Q: The target is a FERM domain-containing protein from Digenea, with this sequence, possibly just one domain of it: MNKKCIDVDVVLLDSTTRCFHLLPRSPGHELYTMVVEHLQLVEYDYFDLEYINKDGLHCWLDHSKAINKQINISKRFLYSFVVKFYTPHPNLLEDELTRYLFALQIKIDLRSGRLQCSESTAALLAAFIVQGKK

The starting minibinder is: MDIERVVREVLRNGRAPAELVGYRVIVILQNDNIYVYHVPEEGENILLMFEDADAMSEEELRELLRESIRDLSRFLRKLQ

Modelled complex:
């Protein structure tokens, strides 16, 4: 037994998938950090990783628990990097990347029907619009 | 803030007002999703979070509501 790394796929908000290589006993936070660094995301507190468990329920990454204790590492596993929290003060976001990622998340949720187009959703999308991204 | 009152009202009425870390919010259960909006004094409500509650038992939904409120409160405190 001389190889210890596992492969974990992460779906990003632009719909691309990126593979990350971890030790099985790495805490979940290591995966989170790798994604944040890959994206060069400064305002990362709004975002997290989710997966769907064996019962079909959405679960958030456990940042402190080893990866091999929260997913089945014998198969190629898939997380999604998504918005977990929006800001109550959208006009105070400092980074265009954050606004862009928020807009992508809102578009995905509108297309899927998870969000309905409401005055609040329209206001958030307008606040997060970055040139040419709608 | 009484988390159990909010959970009870959301399950009974589909929504409940609350105050989290000084923010007026409305918690809504609709279409098998949980939504939480900030309700400012003026202007449109602002989405803070939502969670997929599809296929959950009542007990799972109660726990998701509790965890969502706690997680959001923790996050809002970080913004202070």
């Amino acid at each position: 037994m001389n190889k210890k790394c596992i492969d974990v796929d992460v779906v990003l908000l632009d719909s691309t998938t990126r593979c990350f290589h971890l030790l099985p006993r790495s805490p979940g936070h290591e995966l989170y950090t790798m994604v944040v660094e890959h994206l060069q995301l400064v305002e990362y507190d709004y975002f997290d990783l989710e997966y769907i468990n064996k019962d079909g329920l959405h679960c958030w990454l456990d940042h402190s628990k080893a990866i091999n204790k929260q997913i089945n590492i014998s198969k190629r596993f898939l997380y999604s990097f998504v918005v977990k929290f929006y800001t109550p003060h959208p006009n105070l976001l400092e980074d265009e990347l954050t606004r862009y990622l928020f807009a992508l998340q809102i578009k995905i949720d509108l297309r899927s029907g998870r969000l309905q187009c409401s005055e609040s959703t329209a206001a958030l999308l307008a606040a997060f619009i970055v040139q040419g991204k709608k | 803030m009484d988390i159990e009152r909010v959970v009870r009202e959301v399950l009974r009425n589909g929504r409940a007002p609350a105050e989290l870390v000084g923010y007026r919010v409305i918690v809504i259960l609709q279409n098998d999703n949980i939504y939480v909006y900030h309700v400012p004094e003026e202007g449109e409500n602002i989405l803070l979070m939502f969670e997929d509650a599809d296929a959950m038992s009542e007990e799972e939904l109660r726990e998701l509501l509790r965890e969502s409120i706690r997680d959001l409160s923790r996050f809002l405190r970080k913004l202070q």

All structures and binding outcomes discussed here are computed rather than measured.

What does the substitution N45V, in a binder loop, do?

A: It is predicted to weaken binding greatly, so the starting design stays. Binder N45 only grazes target S120, whereas valine lies against target P88 in a shifted pose. Binder I46 and L47 gain contacts with target Y86, but binder Y23 loses its hydrogen bond to target H89, and binder Y35 leaves target L115. The rearrangement seems to cost more than it returns.

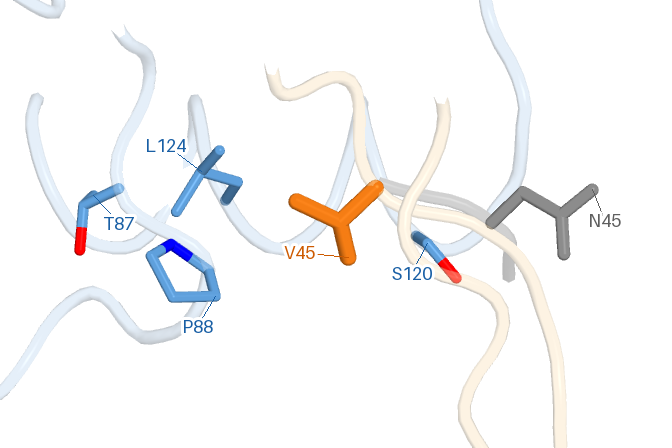
N45V is shown with the old binder laid onto the new pose, the old side chain in gray, the new one in orange, and target T87, P88, S120 and L124 in blue. These views use one predicted model apiece and draw its polar contacts as dashes; the description keeps to bonds found in a majority of the models.

Q: How does L72F, in the binder's second helix, fare?

A: The calculation strongly disfavors it, and leucine stays. Either side chain rests against target F85, but in the mutant, binder I46 loses touch with target P88. The bulkier ring may disturb the fit elsewhere without finding a new partner of its own.

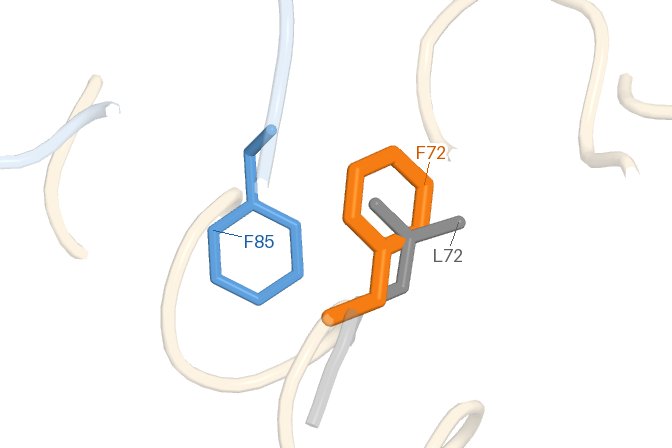
L72F is shown beside target F85.

Q: What about L47R in the binder's fourth strand, together with F75K in its second helix?

A: This mutant is predicted to bind far worse and is set aside. Binder L47 normally sits against target Y86 and L115, and binder F75 against target D45, Y46 and F85. The mutant cannot be placed reliably, so its contacts are unknown. Burying charges among these mostly hydrophobic neighbors is probably costly, though the two effects cannot be separated.

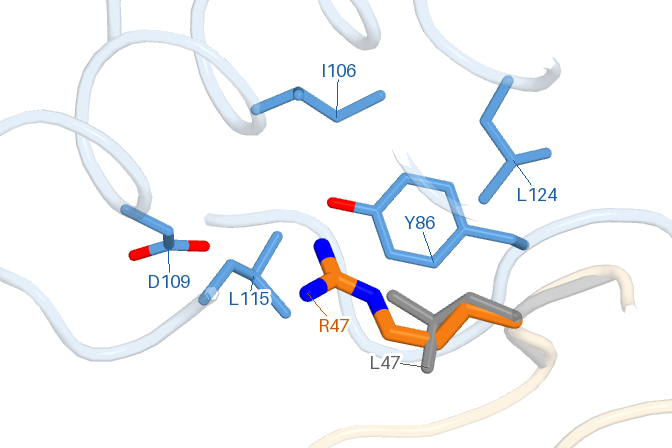
L47R is shown with the mutant laid onto the earlier pose, among target Y86, I106, D109, L115 and L124.

Q: And reversing a charge in the binder's loop with E44R?

A: That is expected to reduce affinity sharply, so glutamate is retained. Binder E44 touches target E119 and A123, which puts like charges close together. Arginine might seem a natural partner for E119, yet the mutant has no dependable pose, and the contacts do not explain why.

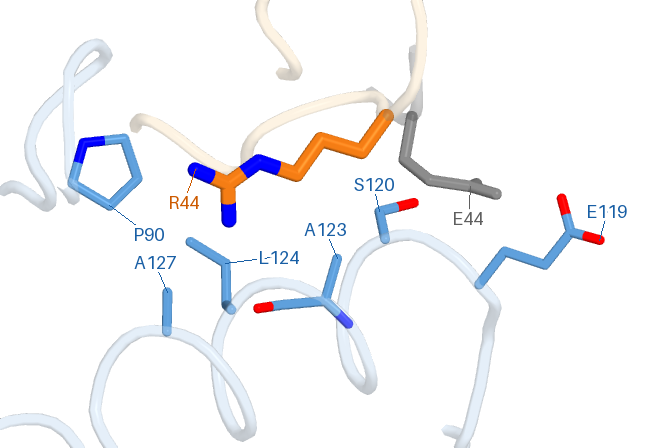
E44R is shown with the mutant laid onto the earlier pose, near target residues including E119, S120 and A123.

Q: What happens with Y37R in the binder's third strand plus E60A in its second helix?

A: Predicted binding is about the same, and neither is carried forward. Binder Y37 leans on target S120 and binder E60 just brushes target L57, while their replacements make no lasting contact. Binder Y35 also loses target L115. These contacts appear to matter little, unless opposing effects cancel.

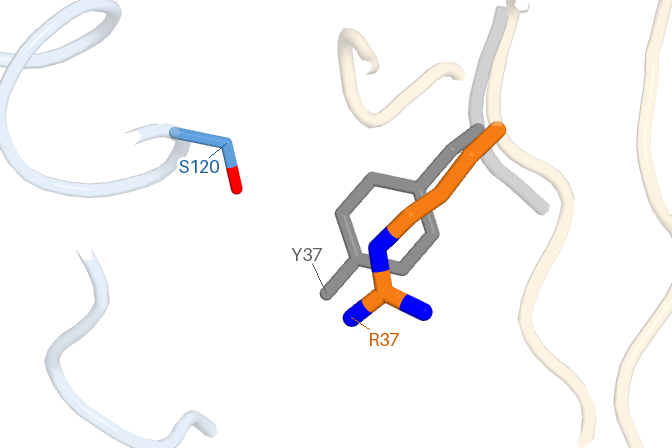
Y37R is shown near target S120.

Q: What does adding a hydroxyl to the binder with F75Y do?

A: It is predicted to impair binding, so phenylalanine stays. Tyrosine keeps the contacts with target Y46 and F85 and forms a hydrogen bond to the backbone of target Y86, but gives up target D45. Binder H38 and L76 also come away from target P88. Accommodating the hydroxyl may disturb more packing than the new bond is worth.

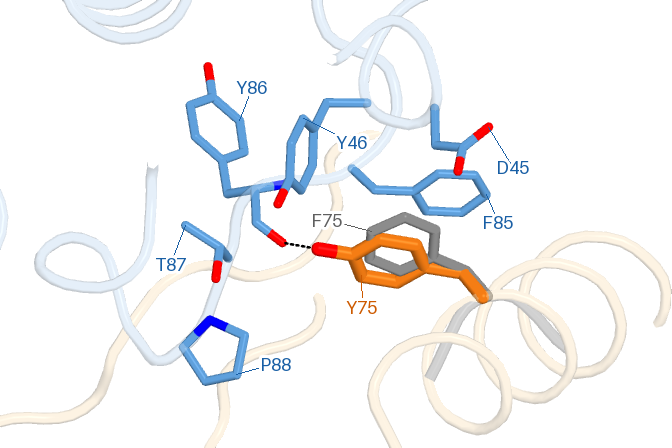
F75Y is shown with target D45, Y46, F85, Y86, T87 and P88.

Q: How about D52N, in the binder's fourth strand?

A: The calculation is essentially indifferent, and the starting design remains the best design so far. Binder D52 both touches target H58 and hydrogen-bonds to it. Asparagine keeps only the touch, suggesting that the bond and the negative charge bring little net benefit.

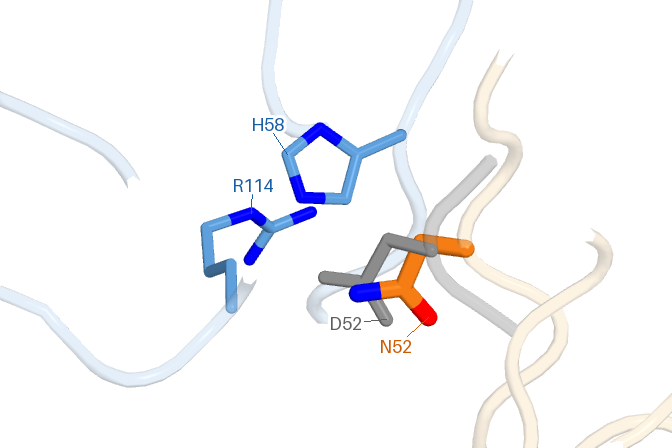
D52N is shown with target H58 and R114.

Q: What comes of Y23E, in the binder's second strand?

A: Binding is predicted to be much weaker, and the substitution is dropped. Binder Y23 lays its ring against target P88 and hydrogen-bonds to target H89. With glutamate, no trustworthy pose emerges. Aromatic rings pair well with proline, and a flexible, charged side chain probably cannot supply that flat surface.

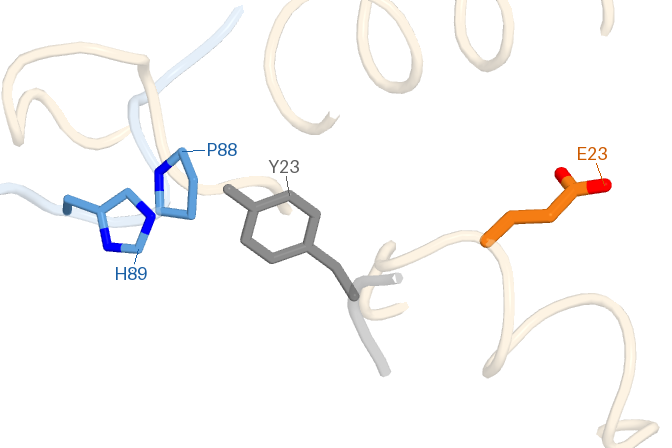
Y23E is shown with the mutant laid onto the earlier pose, beside target P88 and H89.

Q: And D54S, in a binder loop?

A: It is predicted to improve binding, and this mutant becomes the best design so far. Binder D54 makes only glancing contact with target L57, and serine has no consistent partner on the target. The contacts do not account for the gain, though removing a negative charge or altering the loop's preferred shape could contribute.

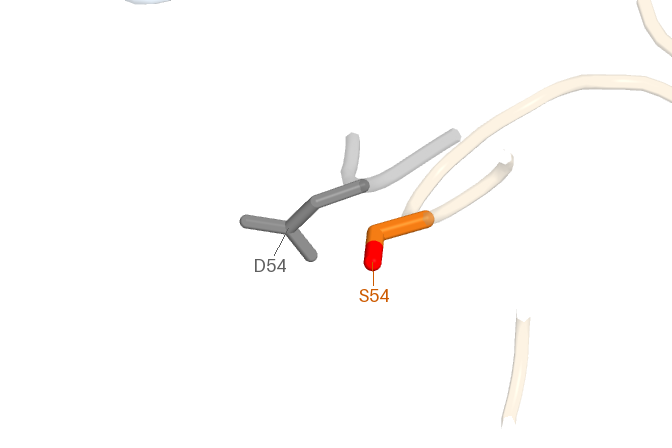
D54S is shown with no target residue close enough to be drawn.

Q: With D54S carried forward, what does F75L do?

A: A large reduction in affinity is expected, so it is not kept. The ring of binder F75 sits among target D45, Y46 and F85, whereas the leucine mutant cannot be positioned with confidence. Hydrophobicity alone seems insufficient. Taken with the tyrosine result, this points to a preference for a plain aromatic ring.

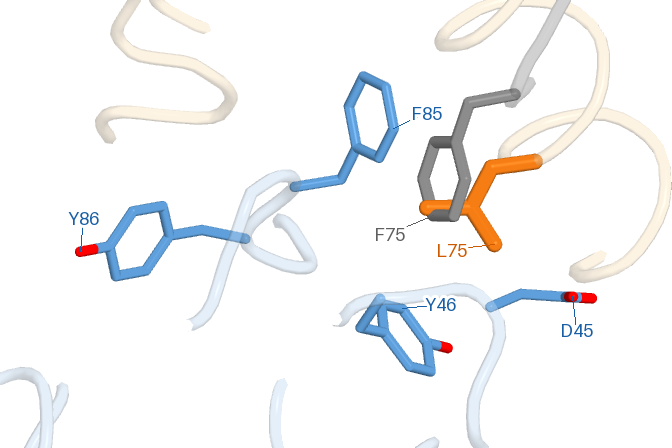
F75L is shown with target D45, Y46, F85 and Y86.

Q: What about N45I in the binder's loop, with L79T near the end of its second helix?

A: The pair leaves predicted binding roughly unchanged and is not adopted. Isoleucine settles against target S120, which binder N45 hardly reaches. Threonine loses the contact of binder L79 with target P88 and only skims target D45. A gain may offset a loss, or both may be minor. Since isoleucine, like valine, is branched and hydrophobic, those traits alone do not readily explain the N45V result.

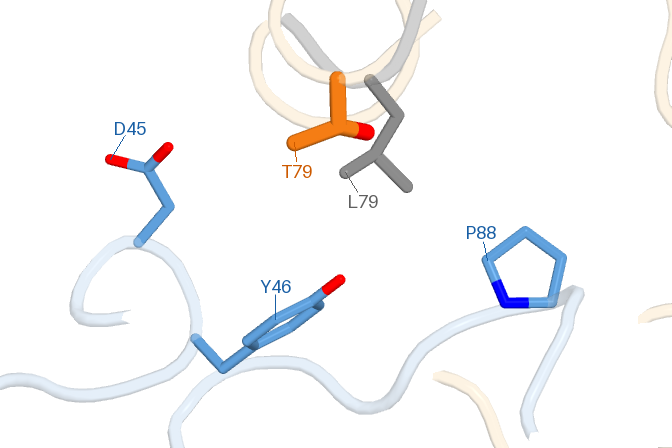
L79T is shown with target D45, Y46 and P88.

Q: How does I46L, in the binder's fourth strand, turn out?

A: It is heavily disfavored by the calculation, and isoleucine stays. Binder I46 nestles against target P88 and P90, while leucine meets target Y86 in a shifted pose. Binder N45 and L47 gain hydrogen bonds to the target backbone, but the bond from binder Y23 to target H89 disappears. The two side chains are the same size, so the position of the branch probably matters.

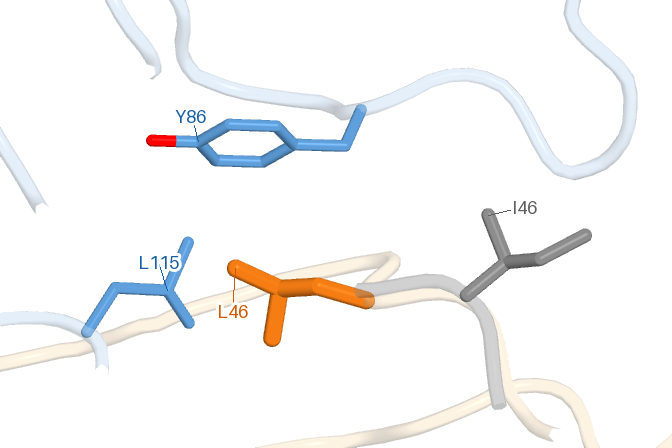
I46L is shown with the old binder laid onto the new pose, beside target Y86 and L115.

Q: And I46V at the same position?

A: This mutant is also predicted to bind far worse and is discarded. Valine branches where isoleucine does and keeps target P88, but no longer reaches target P90. Binder Y23 again loses its hydrogen bond to target H89. The site appears to need both the branching and the length of isoleucine.

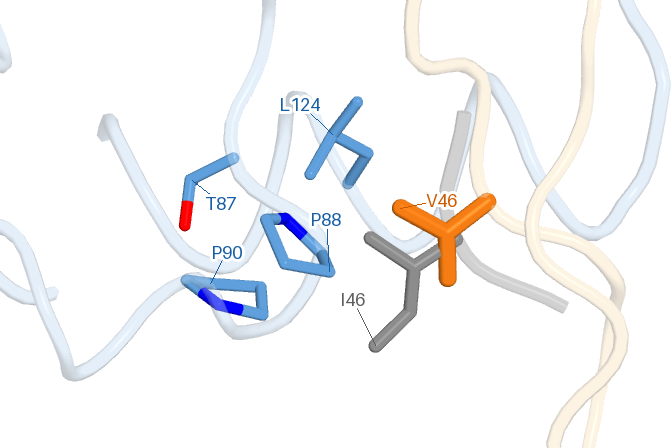
I46V is shown with target T87, P88, P90 and L124.

Q: What does E51R, in the binder's fourth strand, do?

A: It is expected to enhance affinity and joins D54S in the best design so far. Binder E51 hydrogen-bonds to target W60. Arginine instead forms a salt bridge with target E50, hydrogen-bonds to the backbone of target H58, and lies along target H58 and W60. A long side chain with a positive tip plausibly suits this mix of aromatic surface and negative charge.

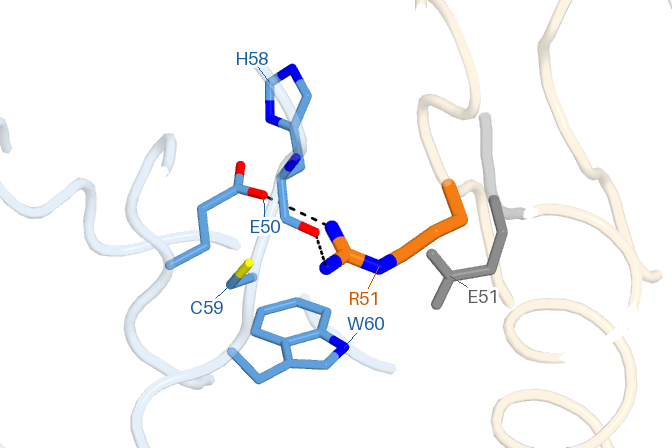
E51R is shown with target E50, H58, C59 and W60.

Q: On that background, what about F50R in the same strand, together with E60Q in the second helix?

A: The calculation favors the pair, and both enter the best design so far. Binder F50 touches target D109 and R114 in this background. Arginine preserves those contacts and adds a salt bridge to D109, although it sits near the positive charge of R114. Binder Q60 grazes target L57 just as E60 does, and binder D71 loses its salt bridge to target K84. The new charge pairing is a plausible source of the gain, but neither substitution is assessed alone.

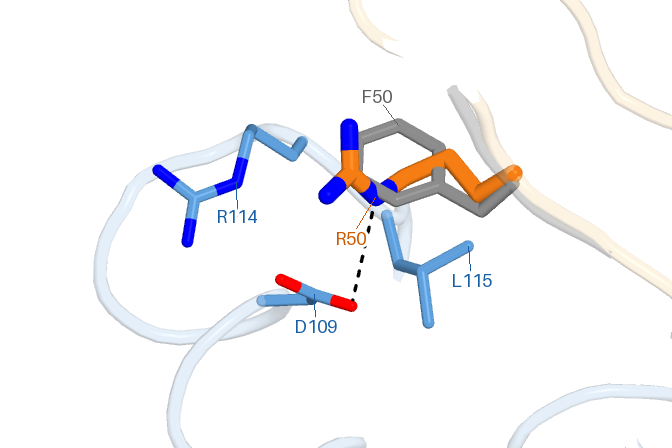
F50R is shown with target D109, R114 and L115.

Q: What does E44R do when made in this version of the binder?

A: It makes little difference to predicted binding, so glutamate stays. Binder E44 now touches target E119, S120 and A123. Arginine keeps E119 and S120 and removes the like-charge pairing, but loses A123 and forms no salt bridge. The contrast with its large predicted penalty in the starting design suggests that its effect depends on the rest of the binder.

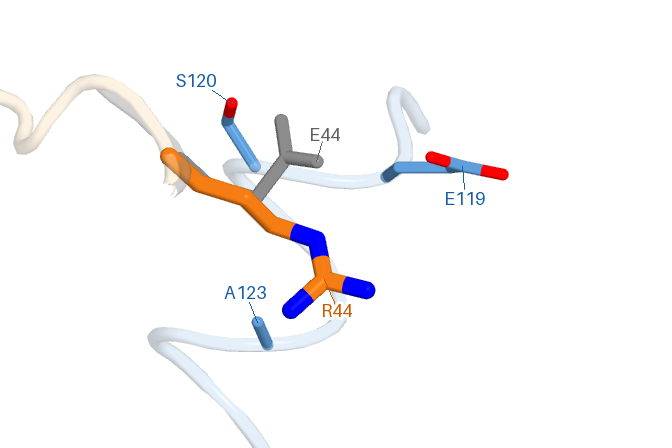
E44R is shown with target E119, S120 and A123.

Q: Which design comes out best overall?

A: The one carrying F50R, E51R, D54S and E60Q. It is predicted to bind far better than the starting design, and its interface is modelled with confidence.

Its sequence is: MDIERVVREVLRNGRAPAELVGYRVIVILQNDNIYVYHVPEEGENILLMRRDASAMSEEQLRELLRESIRDLSRFLRKLQ

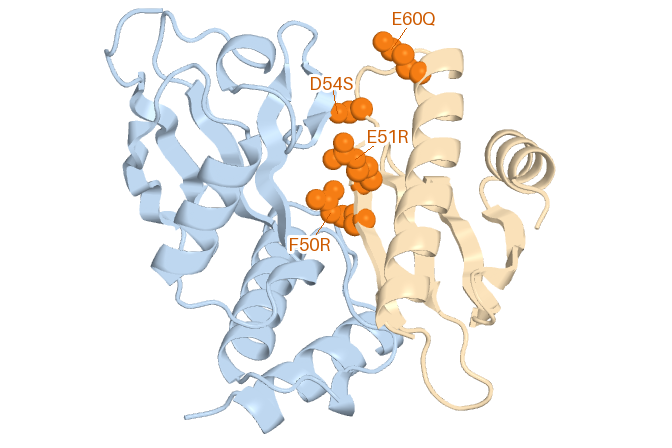
The whole final complex is shown with the target in pale blue, the binder in pale orange, and the side chains that differ from the start as orange spheres.

Q: What does this target want from a binder?

A: The predictions favor a closely fitted, mostly hydrophobic core around target F85 to P90, with binder L48 pairing backbone to backbone with target Y86. In the binder, they favor isoleucine at 46 against target P88 and P90, phenylalanine at 75 against target Y46 and F85, and tyrosine at 23 for target P88 and H89. Leucine is preferred to phenylalanine at binder position 72. Binder L47 covers target Y86 and L115, though it is never varied alone.

Beyond that core, the predictions favor arginines that reach acidic partners: binder R51 for target E50 and, less certainly, binder R50 for target D109. Serine is preferred to aspartate at binder position 54, for no evident reason, while positions 37, 52 and 60 appear more tolerant.

They disfavor charges in the core, valine at binder position 45, and even conservative changes of shape at 46 and 75. A nearby opposite charge is not enough by itself either, as binder R44 brings no predicted gain beside target E119.